# Nanobody substitutions against a Synechococcales nucleotidyl transferase domain

The target is a polymerase nucleotidyl transferase domain-containing protein from Synechococcales.

Target sequence: MTSIPPPLVTREALRAFTQRLVEHLAPQKVILFGSQARGRARWDSDADILVVMPFEGSSFEQRLTMLQVGASSFPVDLLLCRPEAAAQRYDWGDPFIREALDHGEVLHG

Starting nanobody, numbered sequentially rather than by an antibody scheme: QVQLVESGGGLVQAEGSLRLSCLVSGDVDELLNVGWYRQAPGKQREFVARILGFITTYYADSVRGRFTISKDNSKKTLYLQMGSLQPEDTAVYYCRLVYRGEYWGQGTQVTVSS

Predicted structure:
Amino acid sequence: MTSIPPPLVTREALRAFTQRLVEHLAPQKVILFGSQARGRARWDSDADILVVMPFEGSSFEQRLTMLQVGASSFPVDLLLCRPEAAAQRYDWGDPFIREALDHGEVLHG
Amino acid sequence: QVQLVESGGGLVQAEGSLRLSCLVSGDVDELLNVGWYRQAPGKQREFVARILGFITTYYADSVRGRFTISKDNSKKTLYLQMGSLQPEDTAVYYCRLVYRGEYWGQGTQVTVSS
């Protein structure tokens, strides 16, 4: 008897999530990072996703909107960054930004 | 092919009200990034109001409290309820959709007389 359920996060699901973001929000970059990108994800691991795009208002409200628009069937940990902030945080050595930009799997951009 | 058609513009006295509609036709499943912009004579087009996602709304400071944006996804229609209109609101009003690109309507004239 198999004991491991199928993964919650699949490439098909990531592609669908990304396509909805691109269609409705036109992000500059969408990058998978973290355990999913490193090949160390468990069946129930979240997807760590960096989205780089311009936006108005608070990043909290923008993240909520992106989760609604993406309509993911899997848990998403969304890191949202304006383009200028992404460059600046990369230069300052932000470990999540650098992991995403240097080692992440590009889904769009 | 996606098309946007505005309606509901016209001439109204100051302090009056108008309701604009924008009918979206074509292969669009949901109205998740839609808004209203306006352009007065001799000025650049400016942001008025926008819906992102299902319910999140944004308004220009000049219209906050007077205008209300809404939508009916089943009818593929975007609305702008404009109240307490002033002569400064005189403009051509355009609806905008982002869905696999950017689409604009032809505009509808709103004229507010004093």
């Amino acid at each position: 008897m198999t004991s491991i359920p199928p993964p919650l996060v699949t490439r098909e699901a990531l592609r669908a999530f990304t396509q909805r973001l691109v269609e409705h929000l036109a992000p500059q970059k969408v990058i998978l990072f973290g355990s999913q990108a490193r090949g160390r994800a468990r069946w129930d691991s979240d997807a760590d996703i960096l989205v780089v795009m311009p936006f108005e208002g608070s990043s909290f409200e923008q993240r909520l909107t992106m989760l609604q628009v993406g309509a993911s069937s899997f848990p998403v940990d969304l890191l949202l960054c304006r383009p200028e902030a992404a460059a600046q945080r990369y230069d300052w050595g932000d470990p999540f930004i650098r992991e995403a930009l240097d080692h992440g799997e590009v889904l769009h951009g | 092919q996606v098309q946007l058609v505005e309606s509901g513009g016209g001439l109204v006295q100051a302090e009056g009200s108008l309701r604009l509609s924008c009918l979206v036709s074509g292969d669009v499943d949901e109205l998740l990034n839609v808004g209203w912009y306006r352009q007065a004579p001799g000025k650049q087009r400016e942001f008025v109001a926008r819906i992102l996602g299902f319910i999140t709304t944004y308004y220009a400071d000049s219209v906050r409290g007077r205008f209300t944006i809404s939508k009916d996804n089943s009818k593929k229609t975007l609305y702008l309820q404009m109240g307490s209109l002033q002569p400064e609101d005189t403009a051509v009003y355009y609806c905008r959709l982002v869905y696999r690109g950017e689409y604009w309507g032809q505009g509808t004239q709103v004229t507010v007389s004093s």

Every structure and every shift in binding described here comes from computation, not experiment.

## 1. V98->F

V98, in the binder's CDR3, only grazes target E23 and H24. What happens when it becomes phenylalanine?

Prediction: The variant is predicted to bind more tightly and becomes the working design. F98 rests against target E23, H24 and A26. The larger ring probably reaches a surface at the helix end that valine is too short to cover.

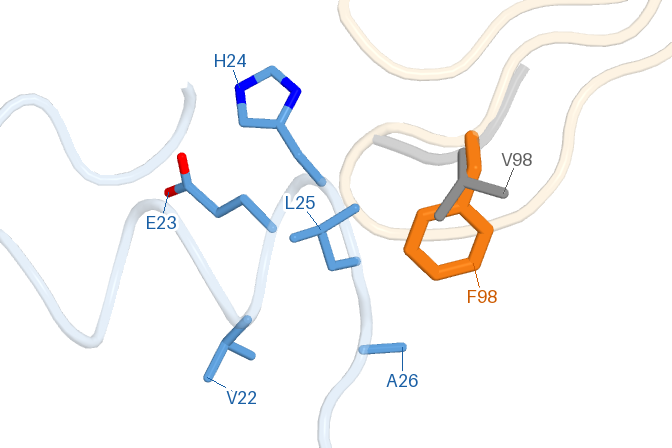
V98->F beside target V22 to A26, with the old side chain gray, the new one orange and target residues blue. Each close-up shows one of several predicted models, with close polar atoms joined by dashes; the text follows the consensus of the predictions, so the two can differ.

## 2. F98->K

How does lysine fare in place of binder F98, which lies against target E23, H24 and A26?

Prediction: By the model, this variant is far less likely to bind, and F98 stays. No reliable pose emerges. Lysine could in principle pair with target E23, but the site seems to prefer a broad nonpolar face to a charge.

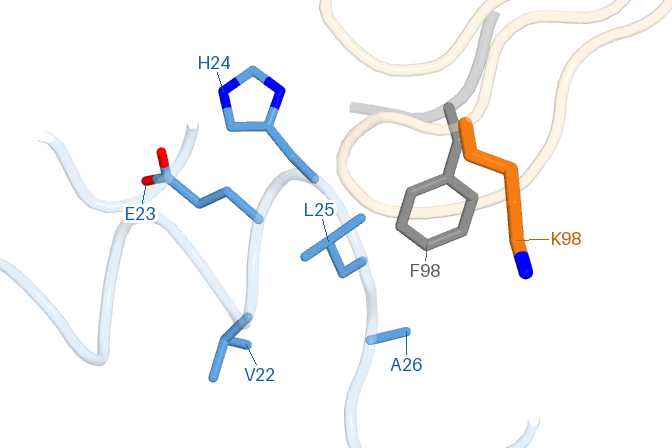
F98->K with target residues V22 to A26.

## 3. L52->S

Binder L52, in CDR2, leans on target T65. What does serine do here?

Prediction: The substitution is predicted to destabilize the complex and is not kept. S52 hardly reaches T65, so shortening the side chain likely gives up useful nonpolar contact.

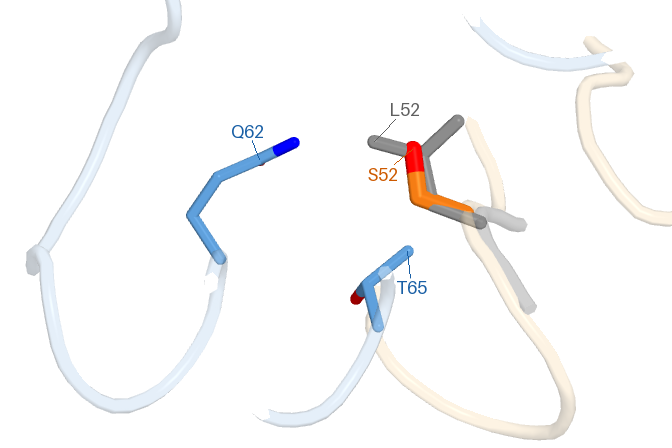
L52->S near target Q62 and T65.

## 4. L52->H, G53->N, F54->K

In the binder, L52 rests on target T65, G53 skims T65, Q68 and V69, and F54 meets Q68 through packing and a backbone hydrogen bond. What if they become histidine, asparagine and lysine?

Prediction: Binding is much less likely in the model, so the working design is unchanged. The variant has no dependable placement. Making this largely nonpolar stretch polar may be the cause, though no single substitution can be blamed.

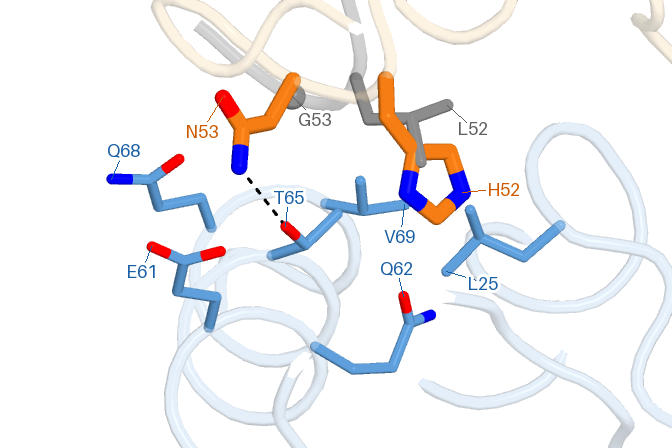
L52->H and G53->N among target L25, T65, Q68 and V69.

## 5. G53->Q, F54->N, R100->K

Binder G53 and F54 sit by target Q68, while binder R100 holds target E23 through packing, a salt bridge and a hydrogen bond between backbones. What follows from glutamine, asparagine and lysine at these positions?

Prediction: The model finds this variant far less likely to bind, and it is dropped. No trustworthy pose shows why. Lysine preserves the positive charge at 100, but that is evidently not enough in this combination.

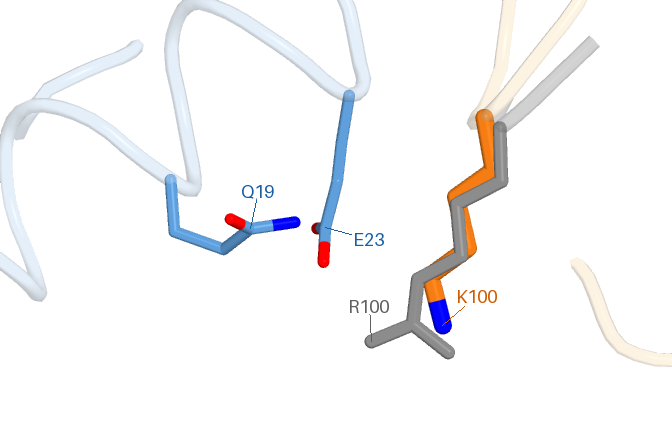
R100->K next to target Q19 and E23.

## 6. E30->D, F54->L, F98->R

Binder E30 forms a salt bridge with target R20, binder F54 contacts Q68, and binder F98 covers E23, H24 and A26. How do aspartate, leucine and arginine compare?

Prediction: Together they make binding far less likely, by the model, and none is retained. The pose is uncertain. A shorter acid and the loss of both aromatic rings could each contribute, and the charge at 98 recalls F98->K.

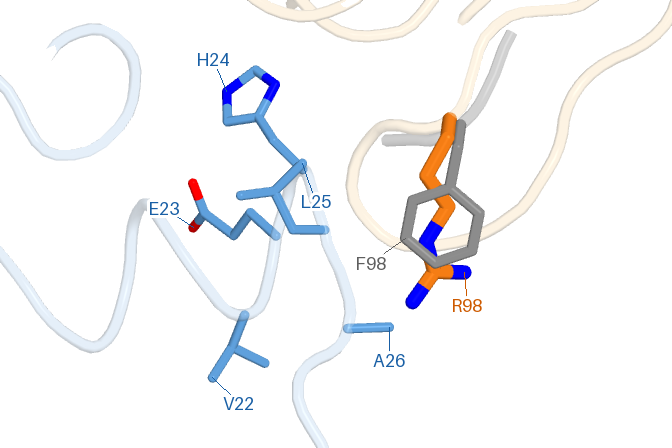
F98->R alongside target V22 to A26.

## 7. L32->H, G53->N, Y58->K

Binder L32 nestles against target H24 and V69. Binder G53 lightly meets T65, Q68 and V69, and binder Y58 brushes E56 and E61. What do histidine, asparagine and lysine bring?

Prediction: The computed chance of binding falls sharply, and the working design stands. With no settled pose, the cause is unclear. Histidine may suit the nonpolar V69 poorly, or asparagine may not fit where glycine does.

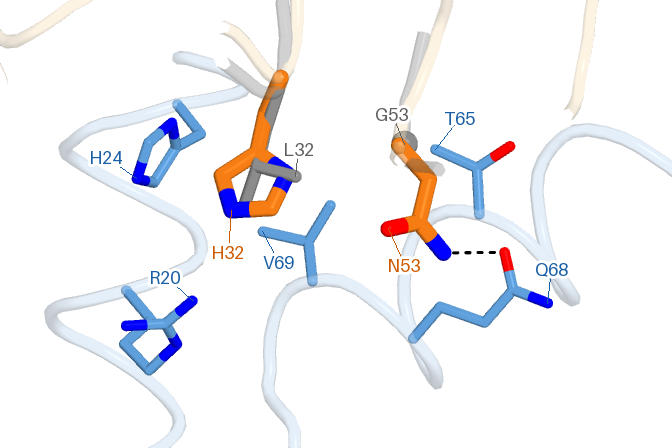
L32->H and G53->N with target R20, H24, T65, Q68 and V69.

## 8. F98->I

What if the ring of binder F98, set against target E23, H24 and A26, gives way to isoleucine?

Prediction: Weaker binding is predicted, so phenylalanine remains. I98 makes only glancing contact with target E23 to A26, and binder F54 loses its backbone hydrogen bond to Q68. Hydrophobicity alone seems insufficient: like valine, isoleucine branches near the backbone and lacks the ring's reach.

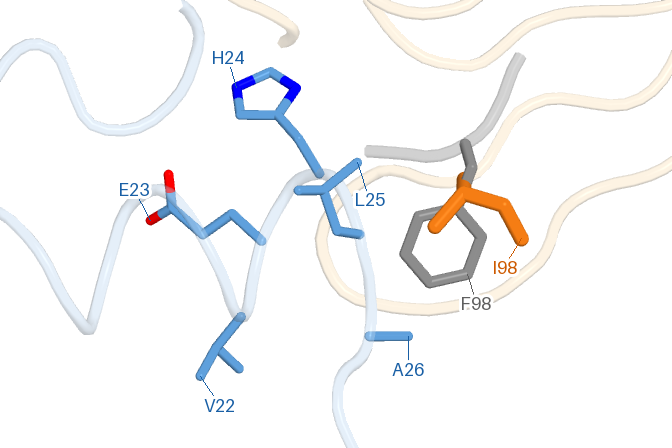
F98->I facing target V22 to A26.

## 9. G53->D

Binder G53 is in faint contact with target T65, Q68 and V69. What is the effect of aspartate here?

Prediction: This substitution alone leaves the nanobody far less likely to bind in the model, and glycine is kept. No convincing pose results. The position may lack room for a side chain, or the loop may need glycine's backbone flexibility. Either would also fit the variants carrying N53 or Q53.

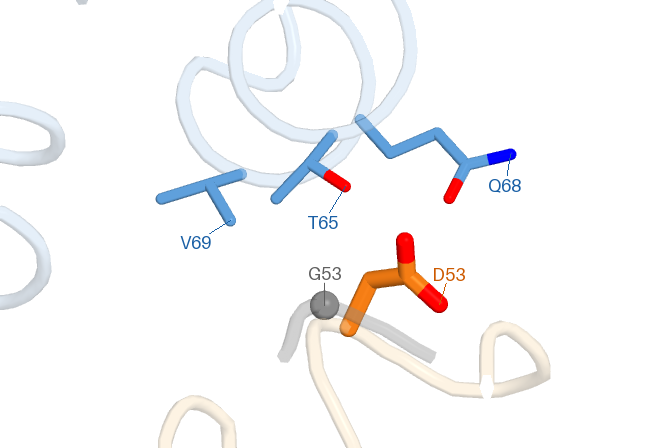
G53->D by target T65, Q68 and V69.

## 10. Y58->T

Binder Y58 just reaches target E56 and E61. How does the smaller threonine do?

Prediction: The variant is predicted to bind about as tightly, and the working design keeps Y58. T58 still brushes E56, suggesting that the tyrosine ring adds little here.

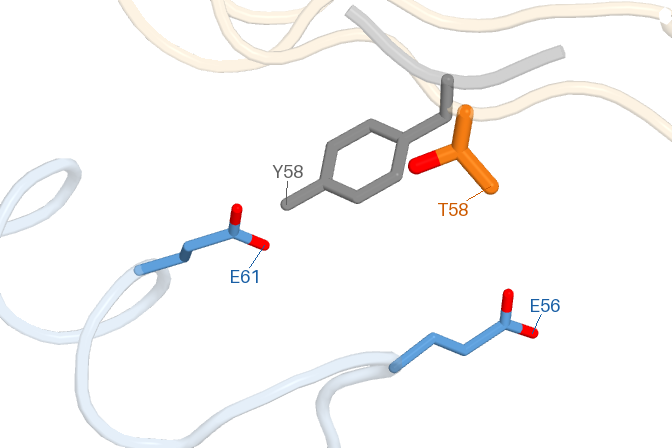
Y58->T near target E56 and E61.

## 11. L32->I

Binder L32, in CDR1, presses against target H24 and V69. What changes with its isomer, isoleucine?

Prediction: The computed stability of the complex is essentially unchanged, and L32 stays. I32 contacts the same target residues, so either branched shape appears to serve. Binder F54 loses its backbone hydrogen bond to Q68 at no evident cost.

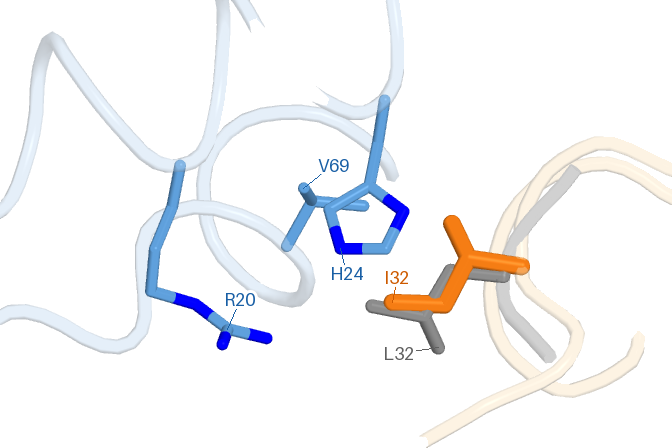
L32->I with target R20, H24 and V69.

## 12. F54->Y

Binder F54 lies on target Q68 and shares a backbone hydrogen bond with it. What does adding a hydroxyl to the ring do?

Prediction: Tyrosine is predicted to stabilize the complex and joins F98 in the working design. Y54 still lies on Q68, though without the backbone hydrogen bond. The contacts do not explain the gain.

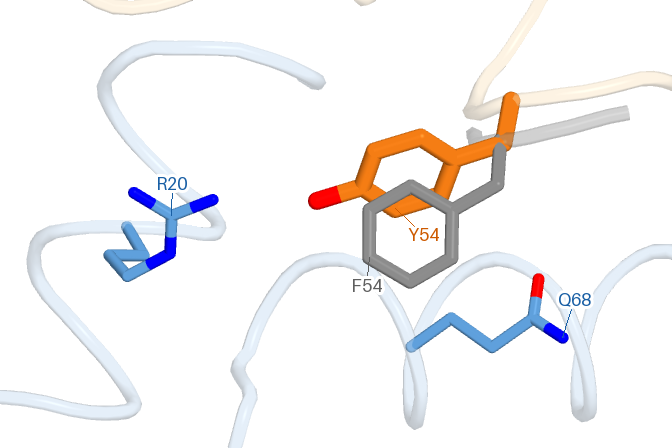
F54->Y beside target R20 and Q68.

## 13. D29->L, E30->Q, Y99->H

Binder D29 and E30 both form salt bridges with target R20, and D29 also hydrogen bonds to H24 while sitting near the like-charged E23. Binder Y99 rests on E23 and H24. What if they become leucine, glutamine and histidine?

Prediction: The variant is much less likely to bind, by the model, and is set aside. It cannot be placed reliably. Removing both acidic partners of R20 is a plausible cause, but the smaller ring at 99 may matter too.

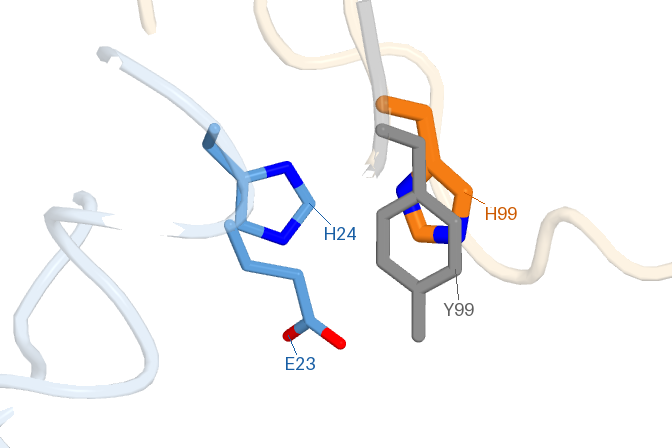
Y99->H against target E23 and H24.

## 14. R50->W

Binder R50 has no consistent contact with the target. What comes of putting tryptophan there?

Prediction: Modelled binding becomes far less likely, so arginine stays. There is no firm pose, and no lost contact accounts for the result. The bulky ring might disturb the neighboring binder loops or obstruct the target's approach.

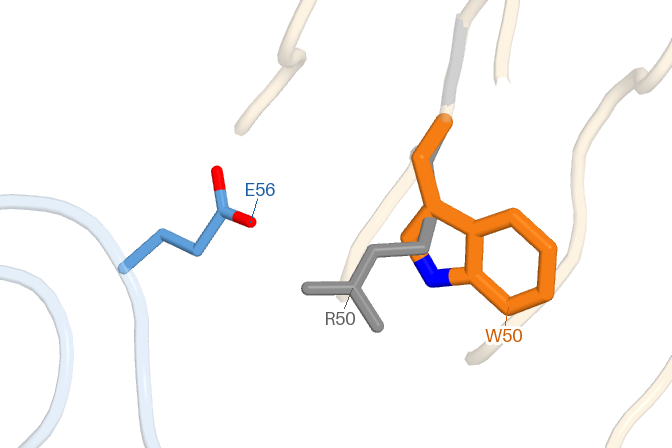
R50->W near target E56, with the variant laid onto the working design's pose.

## 15. D29->P, T56->N, Y58->R

Binder D29 pairs with target R20 and hydrogen bonds to H24, close to the negative E23. Binder T56 grazes target T65, and binder Y58 now skims target E56, G57 and Q62. How do proline, asparagine and arginine fare?

Prediction: Tighter binding is predicted, and all three substitutions enter the working design. Binder N56 hydrogen bonds to T65, while binder R58 lies along target E56 and forms a salt bridge with it. P29 makes no lasting target contact, and binder L52 loses its packing against target L25 and T65. The new polar links, perhaps with less repulsion near E23, seem to outweigh these losses, but their separate shares are unknown.

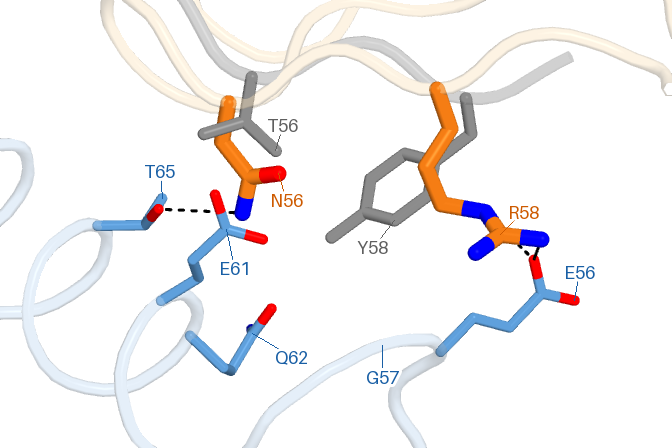
Y58->R and T56->N with target E56, G57, E61, Q62 and T65.

## 16. L32->I, F98->L, R100->V

Binder L32 contacts target H24 and V69, binder F98 covers E23, H24 and A26, and binder R100 grips E23. What results from isoleucine, leucine and valine in their places?

Prediction: The variant is expected to bind much more weakly and is not adopted. I32 keeps its partners, L98 shifts to target H24, L25 and A26, and binder L52 regains L25. V100 retains the packing and backbone hydrogen bond with E23 but cannot form the salt bridge. Since L32->I alone is neutral in variant 11, the missing charge at 100 and ring at 98 are the likelier causes.

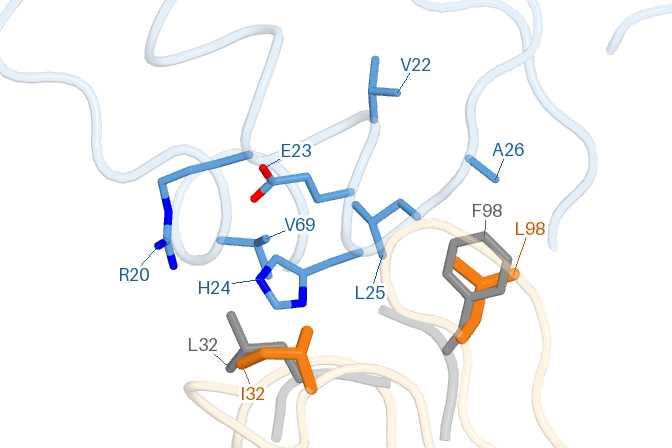
F98->L and L32->I among target R20, V22 to A26 and V69.

## 17. Y99->A

Binder Y99 lies across target E23 and H24. What happens when it is trimmed to alanine?

Prediction: The substitution is predicted to destabilize the complex, and Y99 is retained. A99 scarcely meets E23 and no longer reaches H24, which suggests that the ring supplies useful packing.

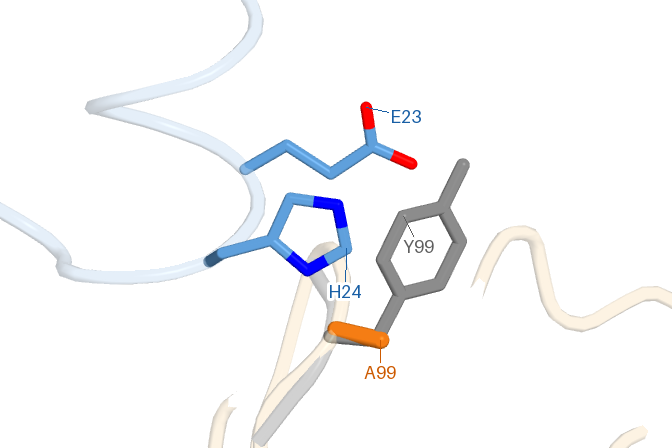
Y99->A beside target E23 and H24.

## What does this target want from a binder?

The best design overall is variant 15, which carries D29->P, F54->Y, T56->N, Y58->R and V98->F. It is predicted to bind far more tightly than the starting nanobody, with a confidently modelled interface.

Final sequence: QVQLVESGGGLVQAEGSLRLSCLVSGDVPELLNVGWYRQAPGKQREFVARILGYINTRYADSVRGRFTISKDNSKKTLYLQMGSLQPEDTAVYYCRLFYRGEYWGQGTQVTVSS

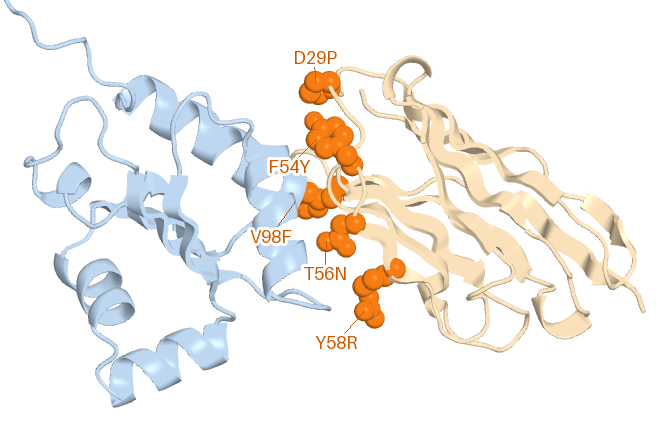
The whole final complex, with the target pale blue, the binder pale orange and side chains that differ from the start as orange spheres.

The predictions favor a binder that surrounds target E23 and H24. In CDR3, that means aromatic rings at 98 and 99, and an arginine at 100 that engages E23 by both backbone and charge, although position 100 is never varied alone. In CDR1, leucine or isoleucine at 32 covers target H24 and V69, N33 hydrogen bonds to the backbone of H24, and the acidic E30 pairs with target R20.

In CDR2, the favored residues are leucine over serine at 52, glycine at 53, and tyrosine at 54 against target Q68. Asparagine at 56 and arginine at 58 supply polar partners for target T65 and E56, and are favored as a set with proline at 29.

The predictions argue against lysine or a short branched side chain at 98, alanine at 99, aspartate at 53, and several polar replacements at once across 52 to 54. They also disfavor tryptophan at 50: as with G53, a binder residue with little direct target contact is not necessarily free to change.